# Nanobody substitutions against a DUF3558 domain-containing protein

The target is a DUF3558 domain-containing protein from Pseudonocardiaceae, and the sequence used may be a single domain of it. The site spans a face of β-strands, a helix carrying a methionine, and the surrounding loops.

Target sequence: MMRRTTLPVLAAAAAILIAGCSEKSPGRPSSVATADSGTTRTPGTTGSSSAKGDLNPERYADKPCELLKPAQLSGLGSFKAPESDKGVLGPSCTWYAQKVLEGTTYEVTVVTDGTRFPDMVSNTKDEPVFREAEVAGYRAVSSDGTDGKGNCGTSVEVTGAGGWFLLQASVENKKSPDYTDTCATTEKVAALVVQNLKG

The binder is a 121-residue nanobody (VHH), numbered sequentially along its chain rather than by an antibody scheme.

Starting design: QVQLVESGGGLVQAGDSLRLSCAASGLTSKLYVMGWFRQAPGREREFVASITSNGETTYGTDSVKGRFAISRDNAKNTMYLQMNSLKPEDTAVYYCAARSLLRMGDEYNYWGQGTQVTVSS

Predicted starting complex, target first:
């Protein structure tokens, strides 16, 4: 599709960095929420119950490229330098495949625009590809507006208040193992993001 | 279910203005980018303009950018294309489209039926 935008690139001068304000969230509340579910039900008996415990993706809003680690990325493919951006839904990081026509490109978005996970679900449930999933013990939805071949997004609910992050993948190479069911790939990589949010 | 319905097309003279509307249903969140495309007979469908839910706009060519203005009213779930200084070259079927922010890329997956714009000299 046609993208005929000219960007007036302005050289931005030196920035004043305010480093000290971002460390006020030590992340201790997310591990406490798990105990709440243990009072009313026995773990493992329901089989489909997600793990309970709020995670805090917003502590990565100024550093979304830390949501996937270099060792994890090397197991997923070869990538260009990560690119962070402020997207419509919130801060994001994109790892473009080194060769975009061959490899899989990933993007993670920390959702900060106020959209809640239940609202996202209600707006995507009728998409041609829509499936509920469990990602590392958390409720998730994978969806795509076409056929899930070469493109999918997995949204993972990580707080009791409907906070979530989005993991997307795109691959143009139809011979890639990620092509036929890209939602399986986005679900797998979203689990790595959850792992990093825990620890 | 997402549905997009265009209106406001018609026959006008060169130099006239038209305002196209796209009424959306099933779009109840800020999860979609909306856009306008057009297709003249015998030509490929061409991107005209897009707008995000927070108002960021993109235009397809410089001649469109100077004459057309896209806007969006989220409370009415409606997108508009104000077309000024119309030229015979603007004659086409104009399509409303939407794409999800939950998907990488710029491929649009929801389309309206189109509305005809004809600009006579």
């Amino acid at each position: 599709m046609m993208r005929r935008t000219t960007l007036p690139v302005l050289a931005a001068a030196a920035a004043i960095l305010i480093a000290g304000c971002s460390e006020k969230s030590p992340g201790r509340p997310s591990s406490v929420a798990t105990a709440d579910s243990g009072t009313t039900r026995t773990p493992g008996t329901t089989g489909s119950s997600s793990a309970k415990g709020d995670l805090n993706p917003e502590r990565y809003a100024d550093k979304p490229c830390e949501l996937l680690k270099p060792a994890q990325l090397s197991g997923l493919g070869s990538f260009k330098a990560p690119e962070s951006d402020k997207g419509v839904l919130g801060p994001s990081c994109t790892w473009y495949a080194q060769k975009v026509l061959e490899g899989t490109t990933y993007e993670v978005t920390v959702v900060t625009d106020g959209t809640r996970f239940p609202d996202m679900v209600s707006n995507t449930k009728d998409e041609p590809v829509f499936r509920e999933a469990e990602v590392a013990g958390y409720r998730a939805v994978s969806s795509d507006g076409t056929d899930g071949k070469g493109n999918c997004g997995t949204s993972v609910e990580v707080t009791g208040a409907g906070g979530w992050f989005l993991l997307q993948a795109s691959v143009e190479n139809k011979k890639s193992p990620d092509y036929t069911d890209t939602c399986a790939t986005t679900e797998k990589v979203a689990a790595l993001v959850v792992q990093n949010l825990k620890g | 279910q997402v549905q997009l319905v265009e209106s406001g097309g018609g026959l006008v003279q060169a130099g006239d203005s038209l305002r196209l509307s796209c009424a959306a249903s099933g779009l109840t969140s800020k999860l979609y980018v909306m856009g306008w495309f057009r297709q003249a007979p015998g030509r490929e469908r061409e991107f005209v303009a897009s707008i995000t839910s927070n108002g960021e706009t993109t235009y397809g060519t410089d001649s469109v950018k100077g004459r057309f203005a896209i806007s969006r009213d989220n409370a009415k779930n409606t997108m508009y294309l104000q077309m000024n200084s119309l030229k015979p070259e603007d004659t086409a079927v104009y399509y409303c489209a939407a794409r999800s922010l939950l998907r990488m890329g710029d491929e649009y997956n929801y389309w309206g039926q189109g509305t005809q714009v004809t600009v006579s000299s």

All structures and effects on binding are computed, not measured. Each trial makes a substitution in the reference, the best design so far, and is compared with it.

## 1. S29P

Binder S29, in CDR1, hydrogen-bonds to the target's helix residue N123 and packs against it. Proline here is predicted to improve binding, and the variant becomes the reference.

P29 has no lasting target contact, but the pose shifts: binder T28 now packs against N123, and binder Y32 gains a hydrogen bond to it. Proline restricts the backbone, so it may help by holding CDR1 in a shape that suits these neighbours.

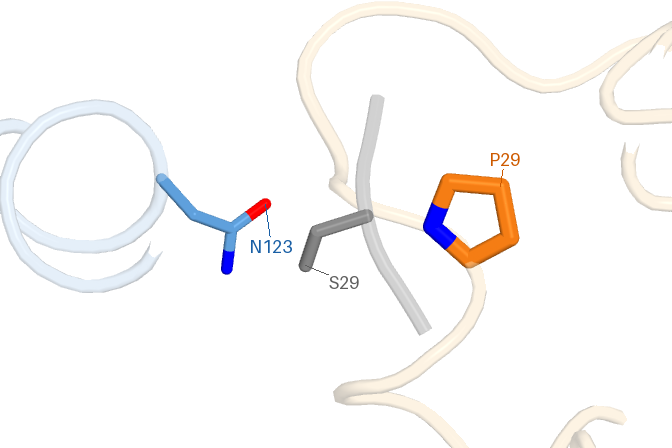
Binder substitution S29P near target N123, with the old side chain in gray, the new one in orange and target residues in blue. Only one of the repeated predictions is pictured each time, with dashes for its possible hydrogen bonds; the discussion ignores those that don't recur across predictions.

## 2. L31F

Binder L31, also in CDR1, rests against target L89, M120 and N123. With phenylalanine, predicted affinity is essentially unchanged, so L31 stays.

The ring keeps those partners and also reaches target T115, D119 and W164. As the pose adjusts, binder K30 meets T115, while binder L102 loses target L166. Gains at one spot may be offset at another.

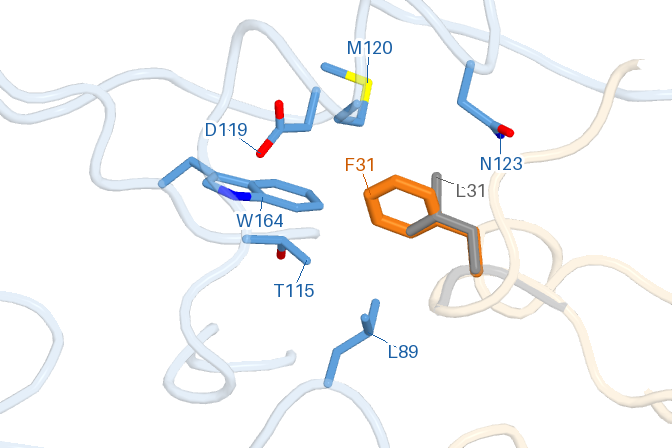
L31F among target L89, T115, D119, M120, N123 and W164, with the old binder laid onto the new pose.

## 3. L102I

In CDR3, binder L102 packs against target M120, W164 and L166, and its backbone hydrogen-bonds to target Q168. Isoleucine is predicted to impair binding and is not kept.

I102 holds W164, L166 and the backbone bond but loses M120. The two side chains are isomers, so shape is the likely issue: branching nearer the backbone seems to fit this hydrophobic pocket less well.

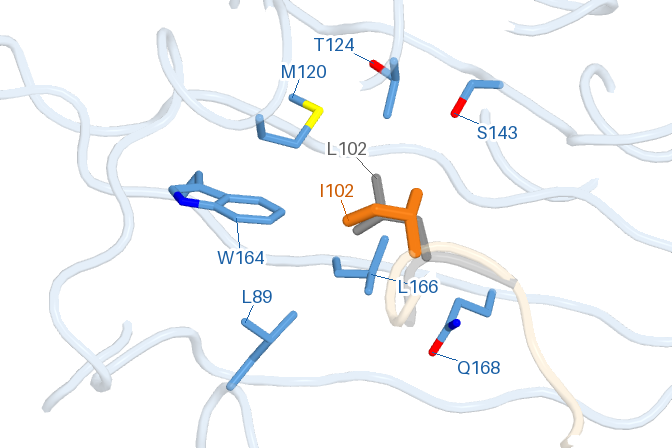
L102I with target M120, T124, W164, L166 and Q168.

## 4. R103K

Binder R103, the next CDR3 residue, forms a salt bridge with target D144, hydrogen-bonds to T146 and lies against N151. Predicted affinity falls with lysine, and arginine remains.

In the shifted pose, K103 only grazes target N151 and Q168. Positive charge alone appears insufficient, perhaps because lysine's shorter side chain cannot reproduce the hydrogen bonds of arginine's broad guanidinium group.

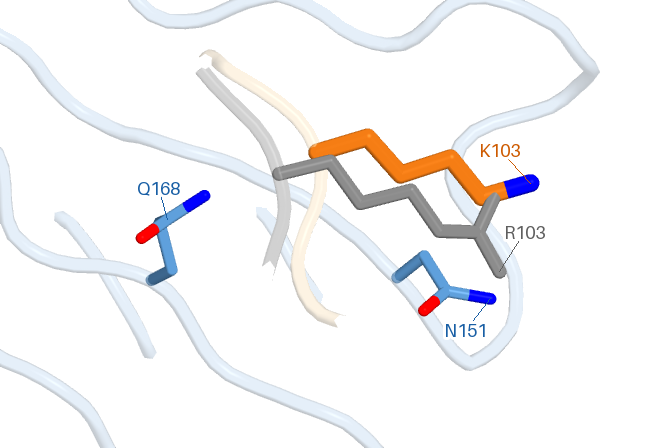
R103K near target N151 and Q168, with the old binder laid onto the new pose.

## 5. L102A

Alanine replaces binder L102, which spans target M120, W164 and L166. Predicted affinity falls sharply, and the reference keeps its leucine.

A102 touches only M120. The binder resettles, with L31 gaining target T115 and D119, while T28 and Y32 each lose a contact with target N123. The backbone bond to target Q168 passes to binder R103. A methyl group probably leaves too much of the pocket empty.

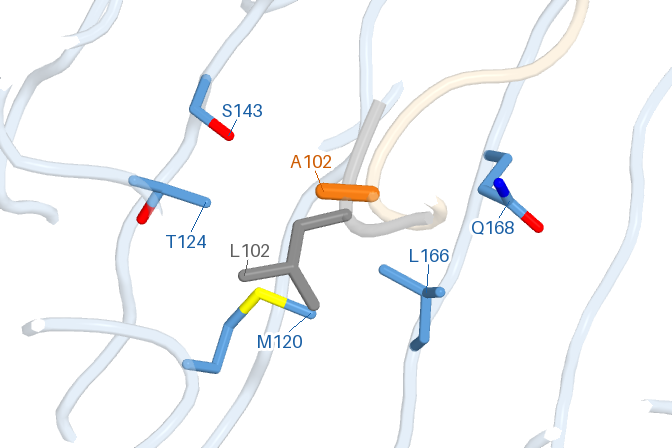
L102A with target M120, T124, L166 and Q168, with the old binder laid onto the new pose.

## 6. L102Q

Glutamine puts a polar amide where binder L102 meets target M120, W164 and L166. This is predicted to impair binding, so it is dropped.

Q102 keeps M120 and the backbone bond to Q168, and finds hydrogen bonds with target S143, S155 and the backbone of G153. However, it leaves W164 and L166, and binder Y32 loses its bond to target N123. The new polar contacts apparently do not repay the lost hydrophobic packing and the cost of stripping water from an amide.

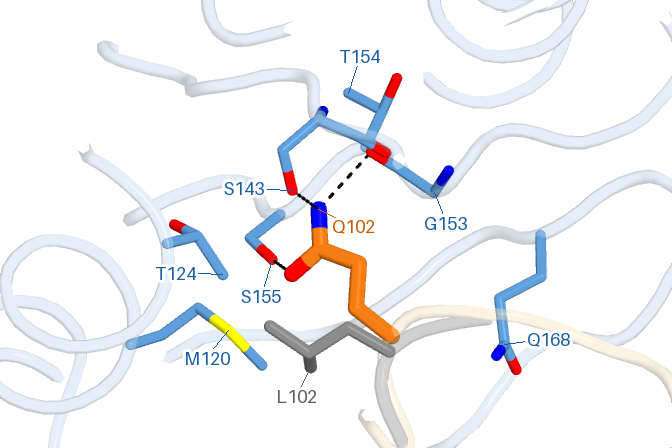
L102Q with target M120, S143, G153, S155 and Q168.

## 7. R103N

Asparagine removes the charge and reach with which binder R103 engages target D144, T146 and N151. Predicted binding is about the same, and the reference stands.

N103 hydrogen-bonds to D144, packs against it and target C152, and takes over the backbone bond to Q168 from binder L102. Nearby, the backbone of binder G105 bonds to target N151, and binder E107 meets target T146. The salt bridge thus looks replaceable when the loop can settle into other contacts.

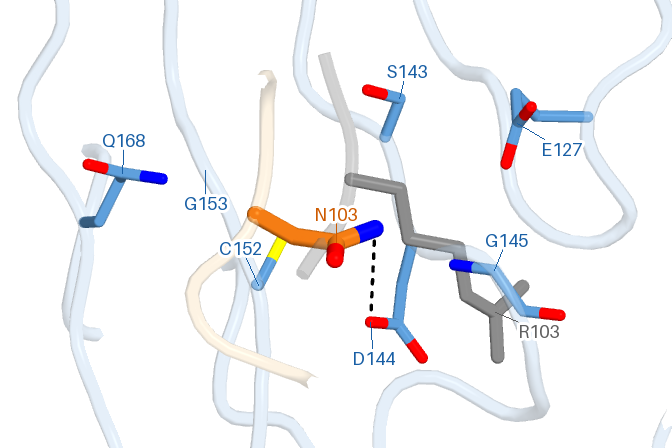
R103N with target S143, D144, C152, G153 and Q168.

## 8. N109H

Binder N109, late in CDR3, only brushes target G145 and T146 in this reference. Histidine leaves predicted affinity about level and is not adopted.

H109 packs against T146 in a shifted pose. This added contact at the rim seems to contribute little.

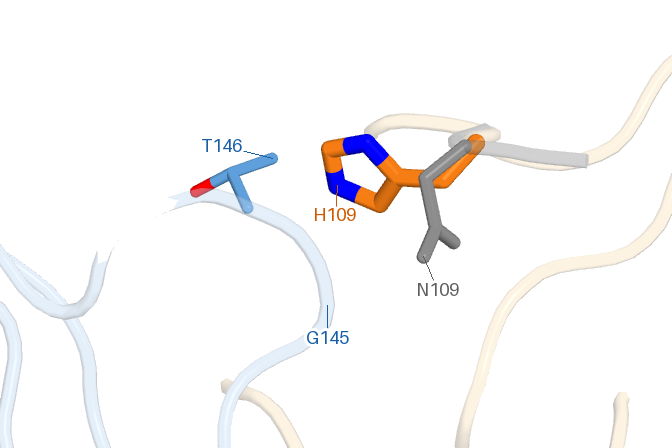
N109H beside target G145 and T146.

## 9. R103S

Serine takes the place of binder R103, the salt-bridge partner of target D144. Predicted affinity rises, and the reference now carries S29P+R103S.

S103 hydrogen-bonds to D144, packs against D144 and C152, and bonds to target Q168 through its backbone, while binder L102 keeps its own bond there. Binder G105 gains a backbone bond to target N151, and binder N109 settles against target G145. Binder L101 loses target L89, and binder Y32 now bonds to the backbone of N123.

The arrangement resembles that with asparagine. The smaller hydroxyl side chain may let CDR3 sit close to the strands with less crowding.

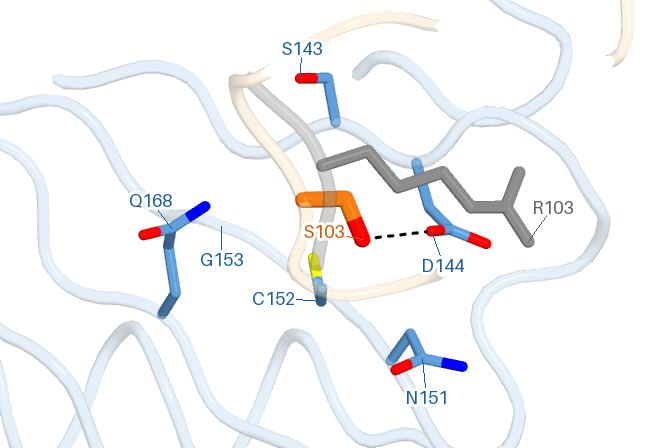
R103S with target S143, D144, N151, C152 and Q168, with the old binder laid onto the new pose.

## 10. N109L

Binder N109 now packs against target G145 and hydrogen-bonds to its backbone. Leucine is predicted to impair binding, so asparagine is retained.

L109 touches target P128 and G145, but its side chain cannot hydrogen-bond. The pose also moves, and binder Y110 loses both its bond and its packing with target E127. Since histidine was tolerated in an earlier reference, this edge may prefer a polar residue.

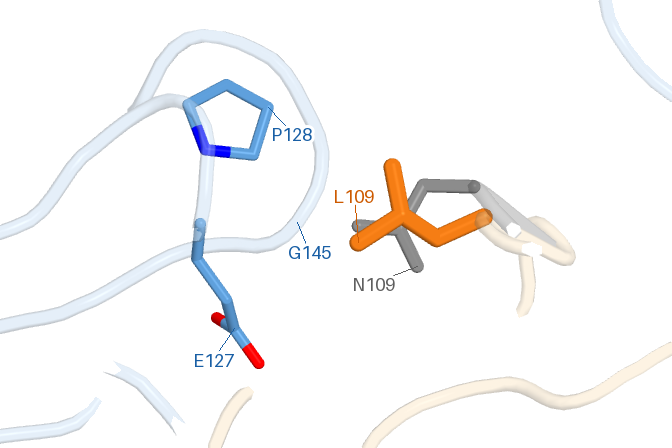
N109L with target E127, P128 and G145.

## 11. S103G

Glycine removes the side chain with which binder S103 contacts target D144 and C152. Predicted affinity falls, and serine stays.

Only the backbone bond to target Q168 survives at this position, and binder M104 loses its packing on target E107. Small size is probably not the whole of serine's advantage. The hydroxyl's bond to D144 seems to matter, and glycine may also loosen the loop.

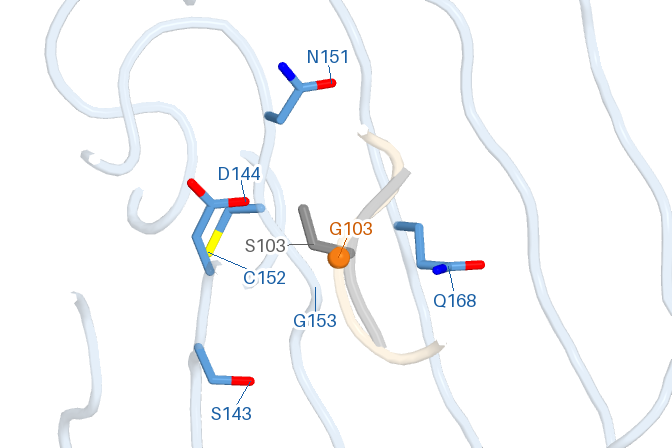
S103G with target D144, N151, C152 and Q168.

## 12. K30G

In CDR1, binder K30 lies against target D113 and hydrogen-bonds to its backbone. Glycine is predicted to improve binding, making S29P+K30G+R103S the reference.

The pose shifts, and G30 merely skims target V88, L89 and D113. The contacts do not explain the gain. One possibility is that glycine allows a more comfortable backbone turn after P29.

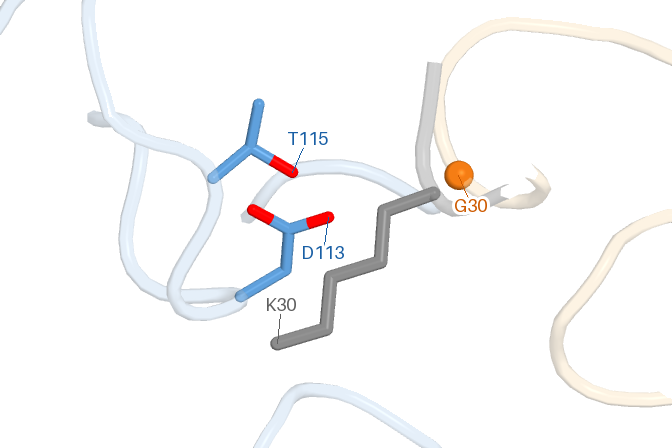
K30G near target D113 and T115.

## 13. N54D

Binder N54, in CDR2, makes only glancing contact with target V88. Aspartate has no clear effect on predicted binding and is not carried forward.

D54 is equally peripheral despite a shift in pose. It is close to asparagine in size and shape, and its charge appears to find no partner.

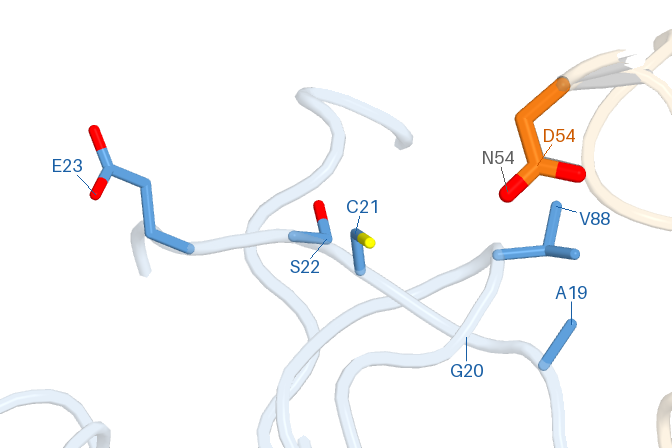
N54D near target V88 and the stretch from A19 to E23.

## 14. S103N

Asparagine now replaces binder S103, which bonds to target D144 and Q168 and packs against C152. Predicted affinity falls, so the reference is unchanged.

This time N103 scarcely reaches target D144, G145 and Q168. Binder L31 gains target W164, but CDR3 loosens: M104 loses target E107, G105 loses target N151, and binder E107 loses target T146. The outcome agrees with trials 7 and 9, where asparagine only matched arginine and serine surpassed it. The larger amide is probably harder to seat here.

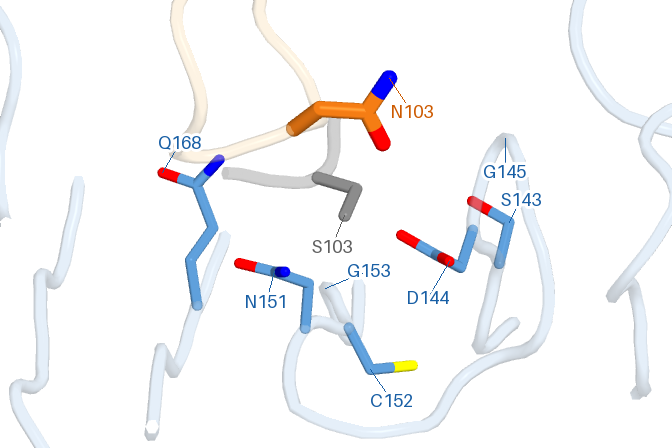
S103N with target D144, G145, N151, C152 and Q168.

## 15. L102F

Binder L102, now packed against target M120, T124, W164 and L166, becomes phenylalanine. The substitution is predicted to impair binding severely and is discarded.

F102 keeps its backbone bond to Q168 and its packing partners other than L166. As the pose shifts, binder Y110 loses target E127, binder S100 bonds to it instead, and binder L101 regains target L89. The rigid ring is probably too bulky to sit as leucine does, and so displaces the loop.

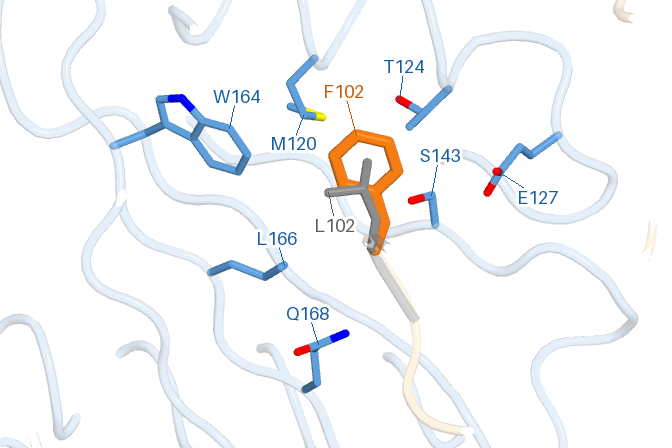
L102F with target M120, T124, E127, W164, L166 and Q168.

## 16. N54F

Phenylalanine replaces binder N54, at the fringe of the interface near target V88. Predicted affinity falls, and N54 is kept.

The pose moves, and F54 finds no consistent target contact. Little direct contact is lost, so the cause is unclear. An exposed aromatic ring may disturb CDR2 in a way that the similarly sized aspartate does not.

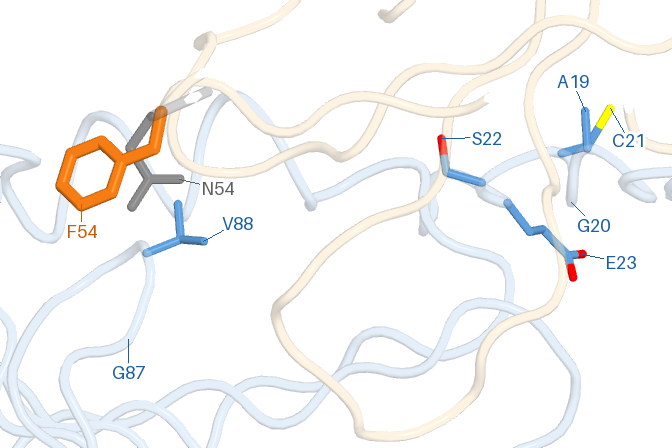
N54F near target G87, V88 and the stretch from A19 to E23.

## The resulting design

The best design is S29P+K30G+R103S. Its predicted binding is much better than that of the starting design, and its interface is modelled with confidence.

Final sequence: QVQLVESGGGLVQAGDSLRLSCAASGLTPGLYVMGWFRQAPGREREFVASITSNGETTYGTDSVKGRFAISRDNAKNTMYLQMNSLKPEDTAVYYCAARSLLSMGDEYNYWGQGTQVTVSS

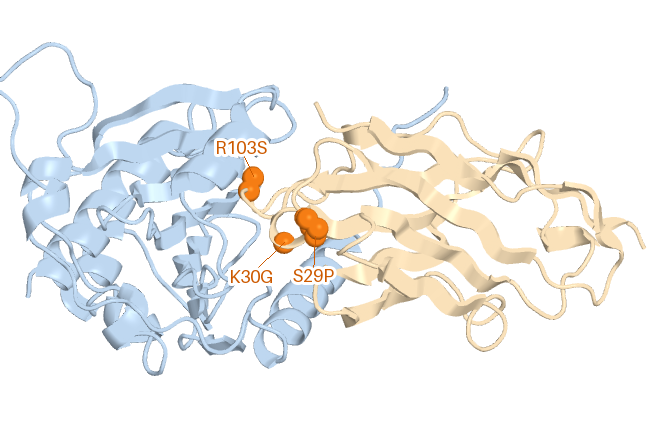
The final complex, with the target in pale blue, the binder in pale orange and the side chains that differ from the start as orange spheres.

## What this target wants from a binder

The predictions favor a CDR3 fitted closely against the target's strands. Binder position 102 is the most sensitive one tested, and it wants leucine in the pocket formed by target M120, T124, W164 and L166. Isoleucine and glutamine are predicted to weaken binding, and alanine and phenylalanine to weaken it greatly.

At binder position 103, the predictions favor a small hydrogen-bonding side chain facing target D144. Serine does better than arginine, asparagine or glycine, and lysine falls short of arginine. The backbones of binder residues 101 to 103 bond to target Q168, and that of G105 to N151. Binder M104 packs against target E107, Q168, A169 and S170, although no trial tests its contribution. At the rim, a polar residue at binder position 109 is preferred to leucine, with neighbouring Y110 engaging target E127.

In CDR1, binder T28, L31 and Y32 hold the target's helix around N123. The predictions favor proline at 29 and glycine at 30, probably for loop shape, since neither makes much contact. Extra bulk at binder position 31 brings no predicted gain, and phenylalanine at position 54 in CDR2 is best avoided.